Design review of a minibinder against an AlpA phage transcriptional regulator

The target was an AlpA phage transcriptional regulator from Ktedonobacter, possibly a single domain of it.

Target sequence: MSKLKRKVAVVESVFLTVKDVADLFQVDRSTVYNWMYYAGLPSMRVGRRSRRFERSQIEAWAKSREG

Starting binder, 91 residues: NLKEFLKEWRKLYREAKKLFEKYPENEEEVLKEMKKKAKKIIKKYIKHKELRDMFLKTLERAEGSAEEFLDIMKGMPDEVVRRLAELEANQ

Modelled complex:
């Protein structure tokens, strides 16, 4: 039980890549970048070449856009 | 004119794709040149100062890789069209 709970919690708190977000919402990567730069999608940089997205922040952002 | 912007932008996008593929060891140098050309196109066709500055800033803040830059270029025309349409609707 504890191993399974940890795996589920890790999956829910796992930081997503641009590709992961694109796959999650069934959109092109270019749309994810448009959301970042023009629509306030929260992201963080990891080094110079990587972006990560926290799943809970992305879901909250998506809900706020449904208005 | 928006049609000319889209034509020049698509041409630059295709050029950038080819150069990144042909010169993978020179990615940073190619990126600098393609950003410079992209900024010139933005300055040439987008006259509204605040929108122009927003798109120029996006190009400056684009970091990392050829892949990221190409994806930003791929998405920018849709946003340009959307924002210009919003300006006309608010007049």
């Amino acid at each position: 039980m504890s191993k399974l709970k940890r795996k589920v919690a890790v999956v829910e708190s796992v930081f997503l890549t641009v590709k992961d977000v694109a796959d999650l919402f069934q959109v092109d990567r270019s749309t994810v970048y448009n959301w970042m730069y023009y629509a306030g999608l929260p992201s963080m940089r990891v080094g110079r070449r990587s972006r990560r997205f926290e799943r809970s922040q992305i879901e909250a952002w998506a809900k706020s856009r449904e208005g | 004119n928006l049609k000319e912007f889209l034509k020049e932008w698509r041409k630059l996008y295709r050029e950038a794709k080819k150069l990144f593929e042909k010169y993978p060891e020179n990615e940073e140098e190619v990126l600098k040149e393609m950003k410079k050309k992209a900024k010139k196109i933005i300055k040439k066709y987008i006259k509204h100062k605040e929108l122009r500055d927003m798109f120029l800033k996006t190009l400056e803040r684009a970091e990392g890789s050829a892949e990221e830059f190409l994806d930003i270029m791929k998405g920018m025309p849709d946003e340009v069209v959307r924002r210009l349409a919003e300006l006309e609707a608010n007049q």

The target's site combined a helical surface (Arg29, Ser30, Tyr33, Asn34, Met36, Tyr37, Tyr38) with a basic patch formed by strand residues Arg45 and Arg51 and loop residues Arg48 and Arg49. All structures and binding outcomes here were predicted by computer, and none was measured. Each trial made one or more swaps in the binder and was compared with the reference, the best design up to that point.

Trial 1. E63N was predicted to be beneficial. In a binder loop, Glu63 had formed a salt bridge with target Arg45. Asn63 gave up that charge pairing but still lay against Arg45, and its amide hydrogen-bonded to the backbone of target Arg48. A shorter polar side chain may have suited this spot better. The variant became the reference.

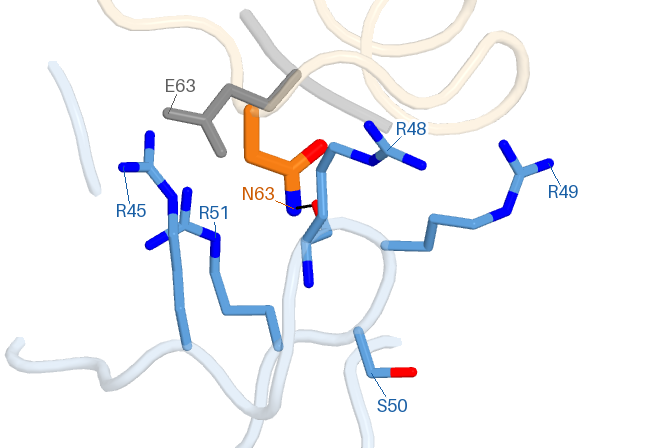
E63N near target Arg45, Arg48 and Arg49, with the old side chain gray, the new one orange and target residues blue. Here and below, any dashes link polar atoms that lie close in one sampled model; some don't hold up in repeat predictions, and the text doesn't count them.

Trial 2. N63W+S65Q+R83M underperformed badly in silico. No reliable binding mode emerged. In the reference, binder Asn63 and Arg83 had hydrogen-bonded to the backbones of target Arg48 and Tyr38, respectively, and loop residue Ser65 had rested on target Arg49. The swaps added loop bulk and removed polar groups together, so none could be singled out.

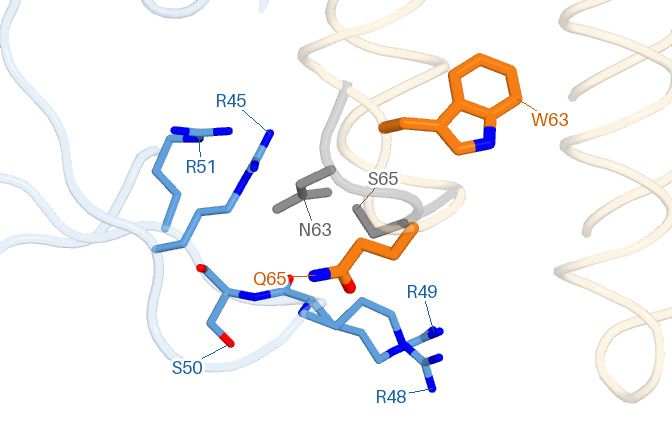
N63W and S65Q laid onto the reference pose, beside target Arg45, Arg48 and Arg49.

Trial 3. N63D was predicted to be neutral. Asp63 traded the bond to the target's Arg48 backbone for a salt bridge with Arg45, which binder Glu68 now also paired with. Since Asn and Asp fared alike and Asn had beaten Glu, length probably mattered more than charge here. Asn63 was kept.

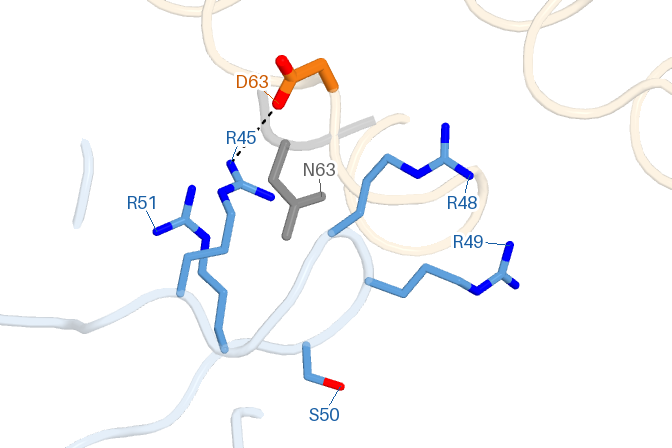
N63D beside target Arg45, Arg48 and Arg51.

Trial 4. E27D+E67Y+G75L was computed to be strongly unfavorable. The model could not place the binder with confidence. Binder Glu27 had paired with target Arg49, while on helix 4 Glu67 had grazed Arg29 and Gly75 had made a backbone hydrogen bond with Asn34. Leucine may have crowded that close approach, though it was never tested alone.

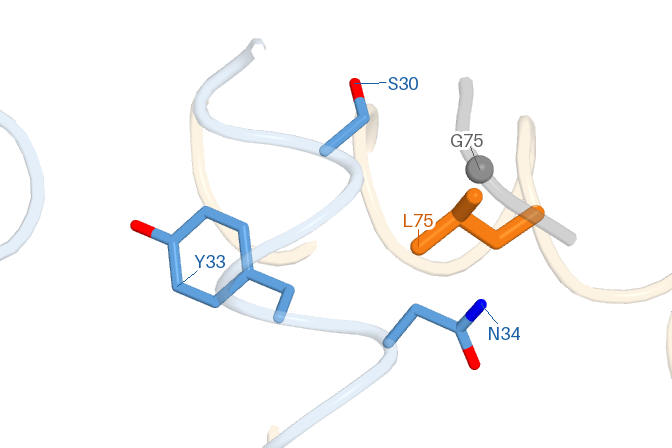
G75L near target Ser30, Tyr33 and Asn34.

Trial 5. With E79R, predicted affinity was far lower. Glu79, on binder helix 4, had lain against target Tyr38, whereas the arginine variant had no dependable pose. Reversing a charge opposite an arginine-rich site was one plausible cause, but so was losing the glutamate's particular fit.

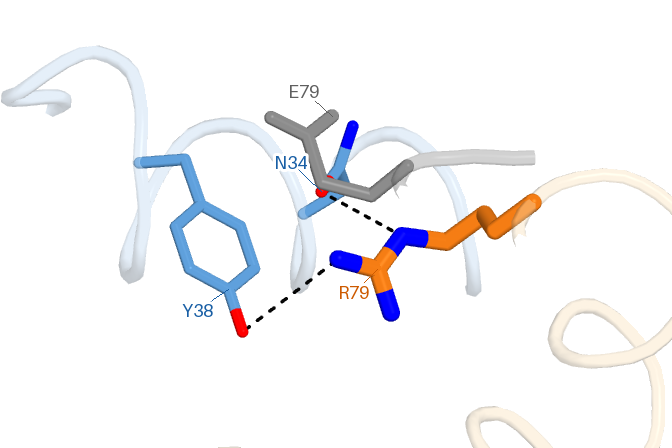
E79R near target Asn34 and Tyr38.

Trial 6. E27D alone left predicted affinity about the same. The shorter acid on binder helix 2 preserved the salt bridge with target Arg49, so either length served. This suggested that the loss in trial 4 came from E67Y, G75L or the combination. Glu27 stayed.

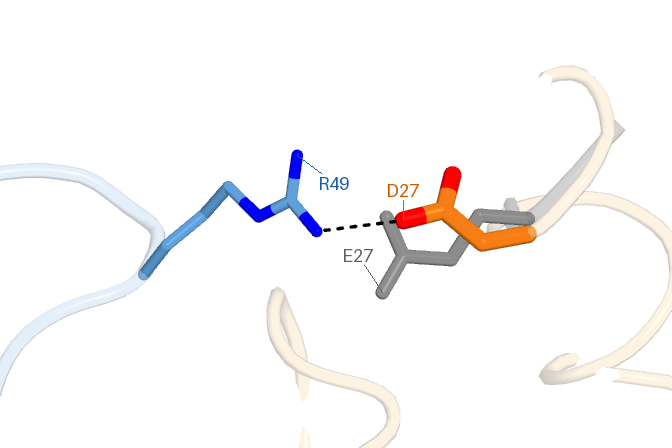
E27D beside target Arg49.

Trial 7. T58I was predicted to be severely deleterious. Thr58, on binder helix 3, had nestled against target Tyr37 and Tyr38 and hydrogen-bonded to the latter. Isoleucine kept the branching but replaced the hydroxyl with a larger nonpolar group, and no credible complex resulted. The lost bond or the extra volume could have been responsible.

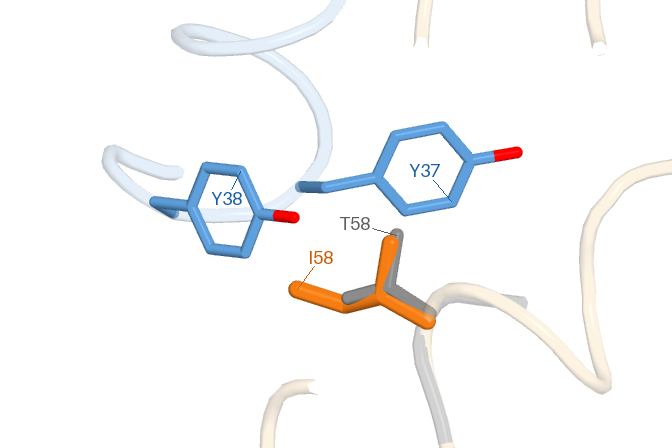
T58I laid onto the reference pose, next to target Tyr37 and Tyr38.

Trial 8. F55W+R61Q+E79D underperformed by a wide margin in silico. The binder's placement became uncertain. Binder Phe55 (helix 3) and Glu79 had touched target Tyr38, and Arg61 (helix 3) had covered Tyr37. Enlarging one side chain and shortening the others may have spoiled the fit around the tyrosines, but their effects could not be separated.

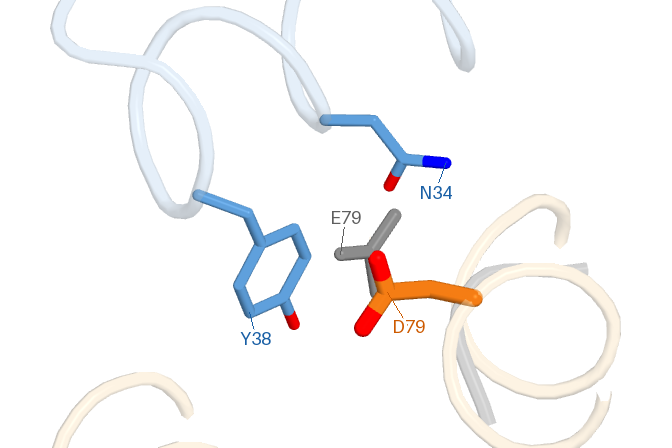
E79D laid onto the reference pose, near target Asn34 and Tyr38.

Trial 9. With I72V, predicted affinity was much higher. On binder helix 4, Ile72 had contacted target Tyr37, while the smaller valine met both Tyr33 and Tyr37. Binder Arg61 gained a backbone hydrogen bond with Tyr37, although Asn63 left target Arg45 and Arg83 lost its bond to the Tyr38 backbone. Removing a little bulk apparently let the binder seat better on the aromatic rings. This design became the reference.

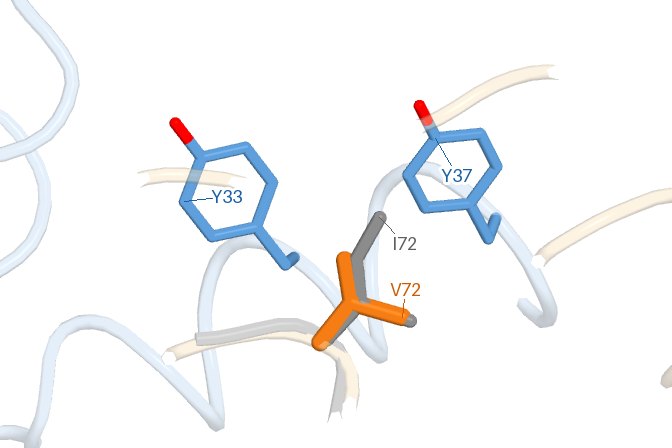
I72V against target Tyr33 and Tyr37.

Trial 10. E27I+R61F+R83E was computed to be highly unfavorable. No trustworthy pose was found. Isoleucine could not continue binder Glu27's salt bridge with target Arg49. Phenylalanine replaced Arg61, which had lain on target Tyr37 and made backbone hydrogen bonds with it and Arg45. Binder Arg83 had only brushed Tyr38, making the other swaps likelier, though unproven, causes.

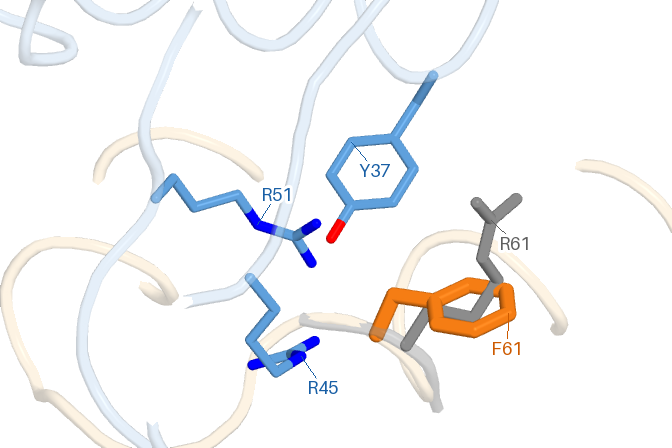
R61F laid onto the reference pose, among target Tyr37, Arg45 and Arg51.

Trial 11. E79I was predicted to be strongly deleterious. Ile79 kept the glutamate's contact with target Tyr38 and added one with Asn34, and binder Asp71 no longer sat close to the like-charged target Asp28. These contacts did not explain the drop. Together with E79R, the result suggested that this position preferred an acid, perhaps for longer-range attraction to the basic target.

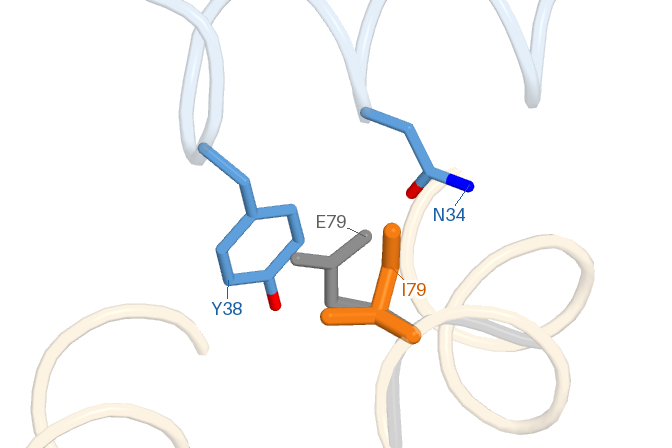
E79I beside target Asn34 and Tyr38.

Trial 12. After E68W+D71W+K74L, predicted affinity was far lower. These helix 4 positions had supplied salt bridges: binder Glu68 to target Arg51, Asp71 to Arg29 and Lys74 to Asp28. With hydrophobic side chains in their place, the binder moved to another pose, against target Leu24, Phe25, Ile58, Glu59, Ala62 and Glu66. That more nonpolar contact evidently did not compensate for leaving the original site.

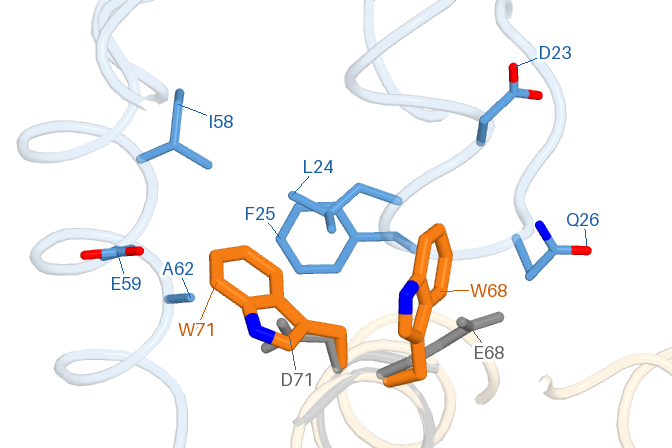
D71W and E68W near target Leu24, Phe25, Ile58 and Glu59, with the old binder laid onto the new pose.

Trial 13. M76Q underperformed heavily in silico. Met76, on binder helix 4, had made only light contact with target Asn34 and Tyr38, and glutamine formed a hydrogen bond to Tyr38. The new bond gave no hint of a loss. Possibly methionine's nonpolar chain supported the binder's own core or sheltered the tyrosine ring.

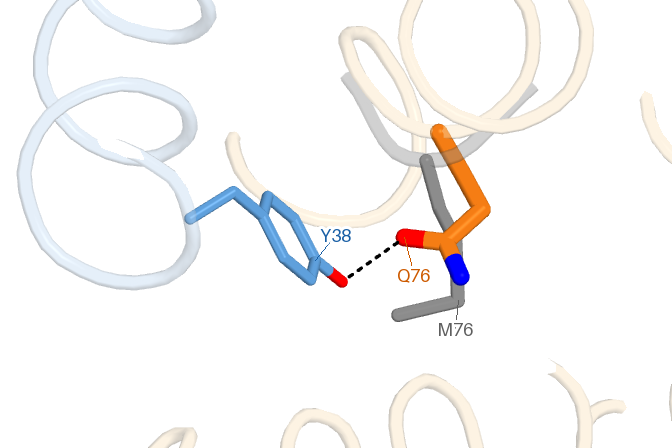
M76Q beside target Tyr38.

Trial 14. G64Y was computed to be unfavorable. The binder's loop glycine had skimmed target Arg45, Arg48 and Arg49. Tyrosine leaned on Arg45 and hydrogen-bonded to it, and binder Arg83 regained its bond to the Tyr38 backbone. The cost may have lain in the loop itself, since glycine allows backbone shapes that strain other residues.

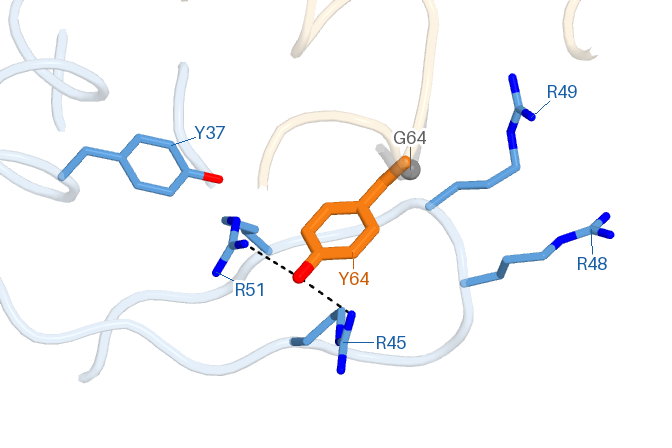
G64Y near target Arg45, Arg48 and Arg49.

Trial 15. E68A was predicted to be severely deleterious. Binder Glu68 had linked the two parts of the site, lying along target Tyr33, hydrogen-bonding to Tyr37 and forming a salt bridge with Arg51. Alanine offered neither the reach nor the carboxylate, and the complex could not be modelled convincingly. Losing this glutamate could by itself have accounted for trial 12.

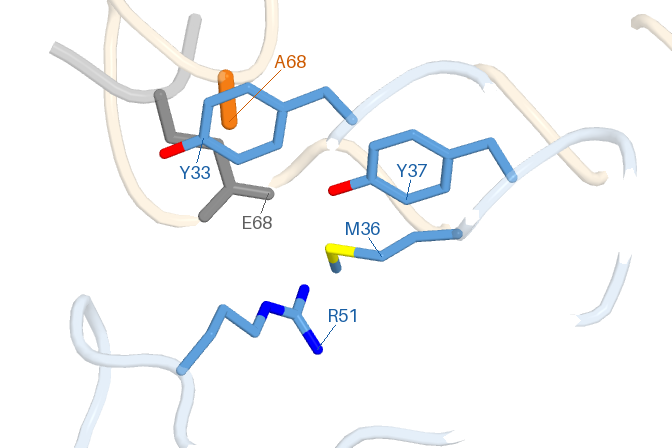
E68A among target Tyr33, Tyr37 and Arg51.

Trial 16. E28D+A66G+D71S outperformed the reference in silico. On binder helix 2, Glu28 had made no stable contact, but Asp28 formed salt bridges with target Arg48 and Arg49. Binder position 66 stayed out of contact. Ser71 gave up the aspartate's salt bridge with target Arg29, stayed against Tyr33, hydrogen-bonded to Ser30 and made a backbone bond with Asn34. Binder Glu67 settled onto Arg29 and Tyr33, and Asn63 gained a backbone bond with Arg48, while Met54 and Phe55 left Tyr38 and Val72 left Tyr33. Better placement of negative charge may have explained the gain, but no swap was isolated. All three were carried forward.

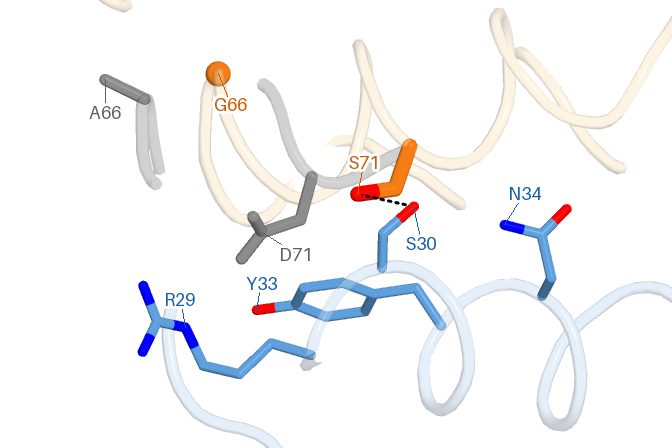
D71S and A66G near target Arg29, Ser30, Tyr33 and Asn34.

Trial 17. With E27S, predicted affinity was much lower. Ser27 kept only a hydrogen bond to target Arg49 in place of the salt bridge, and binder Arg61 and Asn63 lost their backbone bonds with Arg45 and Arg48. Given that aspartate had been tolerated, the negative charge seemed to be what mattered, perhaps by steadying the neighboring contacts.

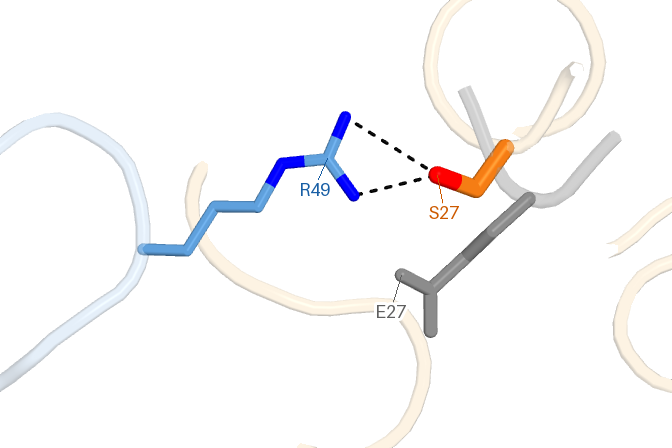
E27S beside target Arg49.

The best design overall came from trial 16 and carried E28D+E63N+A66G+D71S+I72V. Its predicted affinity was far higher than the starting binder's, and its interface was modelled with confidence.

Final sequence: NLKEFLKEWRKLYREAKKLFEKYPENEDEVLKEMKKKAKKIIKKYIKHKELRDMFLKTLERANGSGEEFLSVMKGMPDEVVRRLAELEANQ

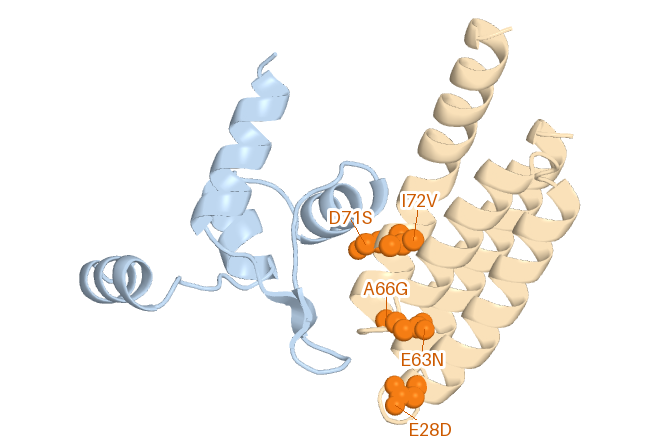
The final complex, with the target pale blue, the binder pale orange and side chains that differ from the start as orange spheres.

Against the target's arginines, the predictions favored well-placed acids: Glu or Asp at binder position 27 for Arg49, and Glu68 for Arg51 and the adjacent tyrosines. Binder Asp28 (to Arg48 and Arg49) and Glu67 (to Arg29) completed that set, though neither was tested alone. The binder loop did best with a short polar Asn or Asp at 63 and glycine at 64.

Around target Tyr33, Tyr37 and Tyr38, the predictions favored a close fit from binder Thr58, Val72, Met76 and Glu79. Arg61 on target Tyr37 and the small polar Ser71 facing Ser30 also belonged to the final interface, with evidence only from combined swaps. The changes to avoid were removing the acids at 27, 68 or 79, putting isoleucine at 58 or glutamine at 76, and adding large aromatics to the loop or the contact face of helix 4. An extra contact alone did not signal higher predicted affinity.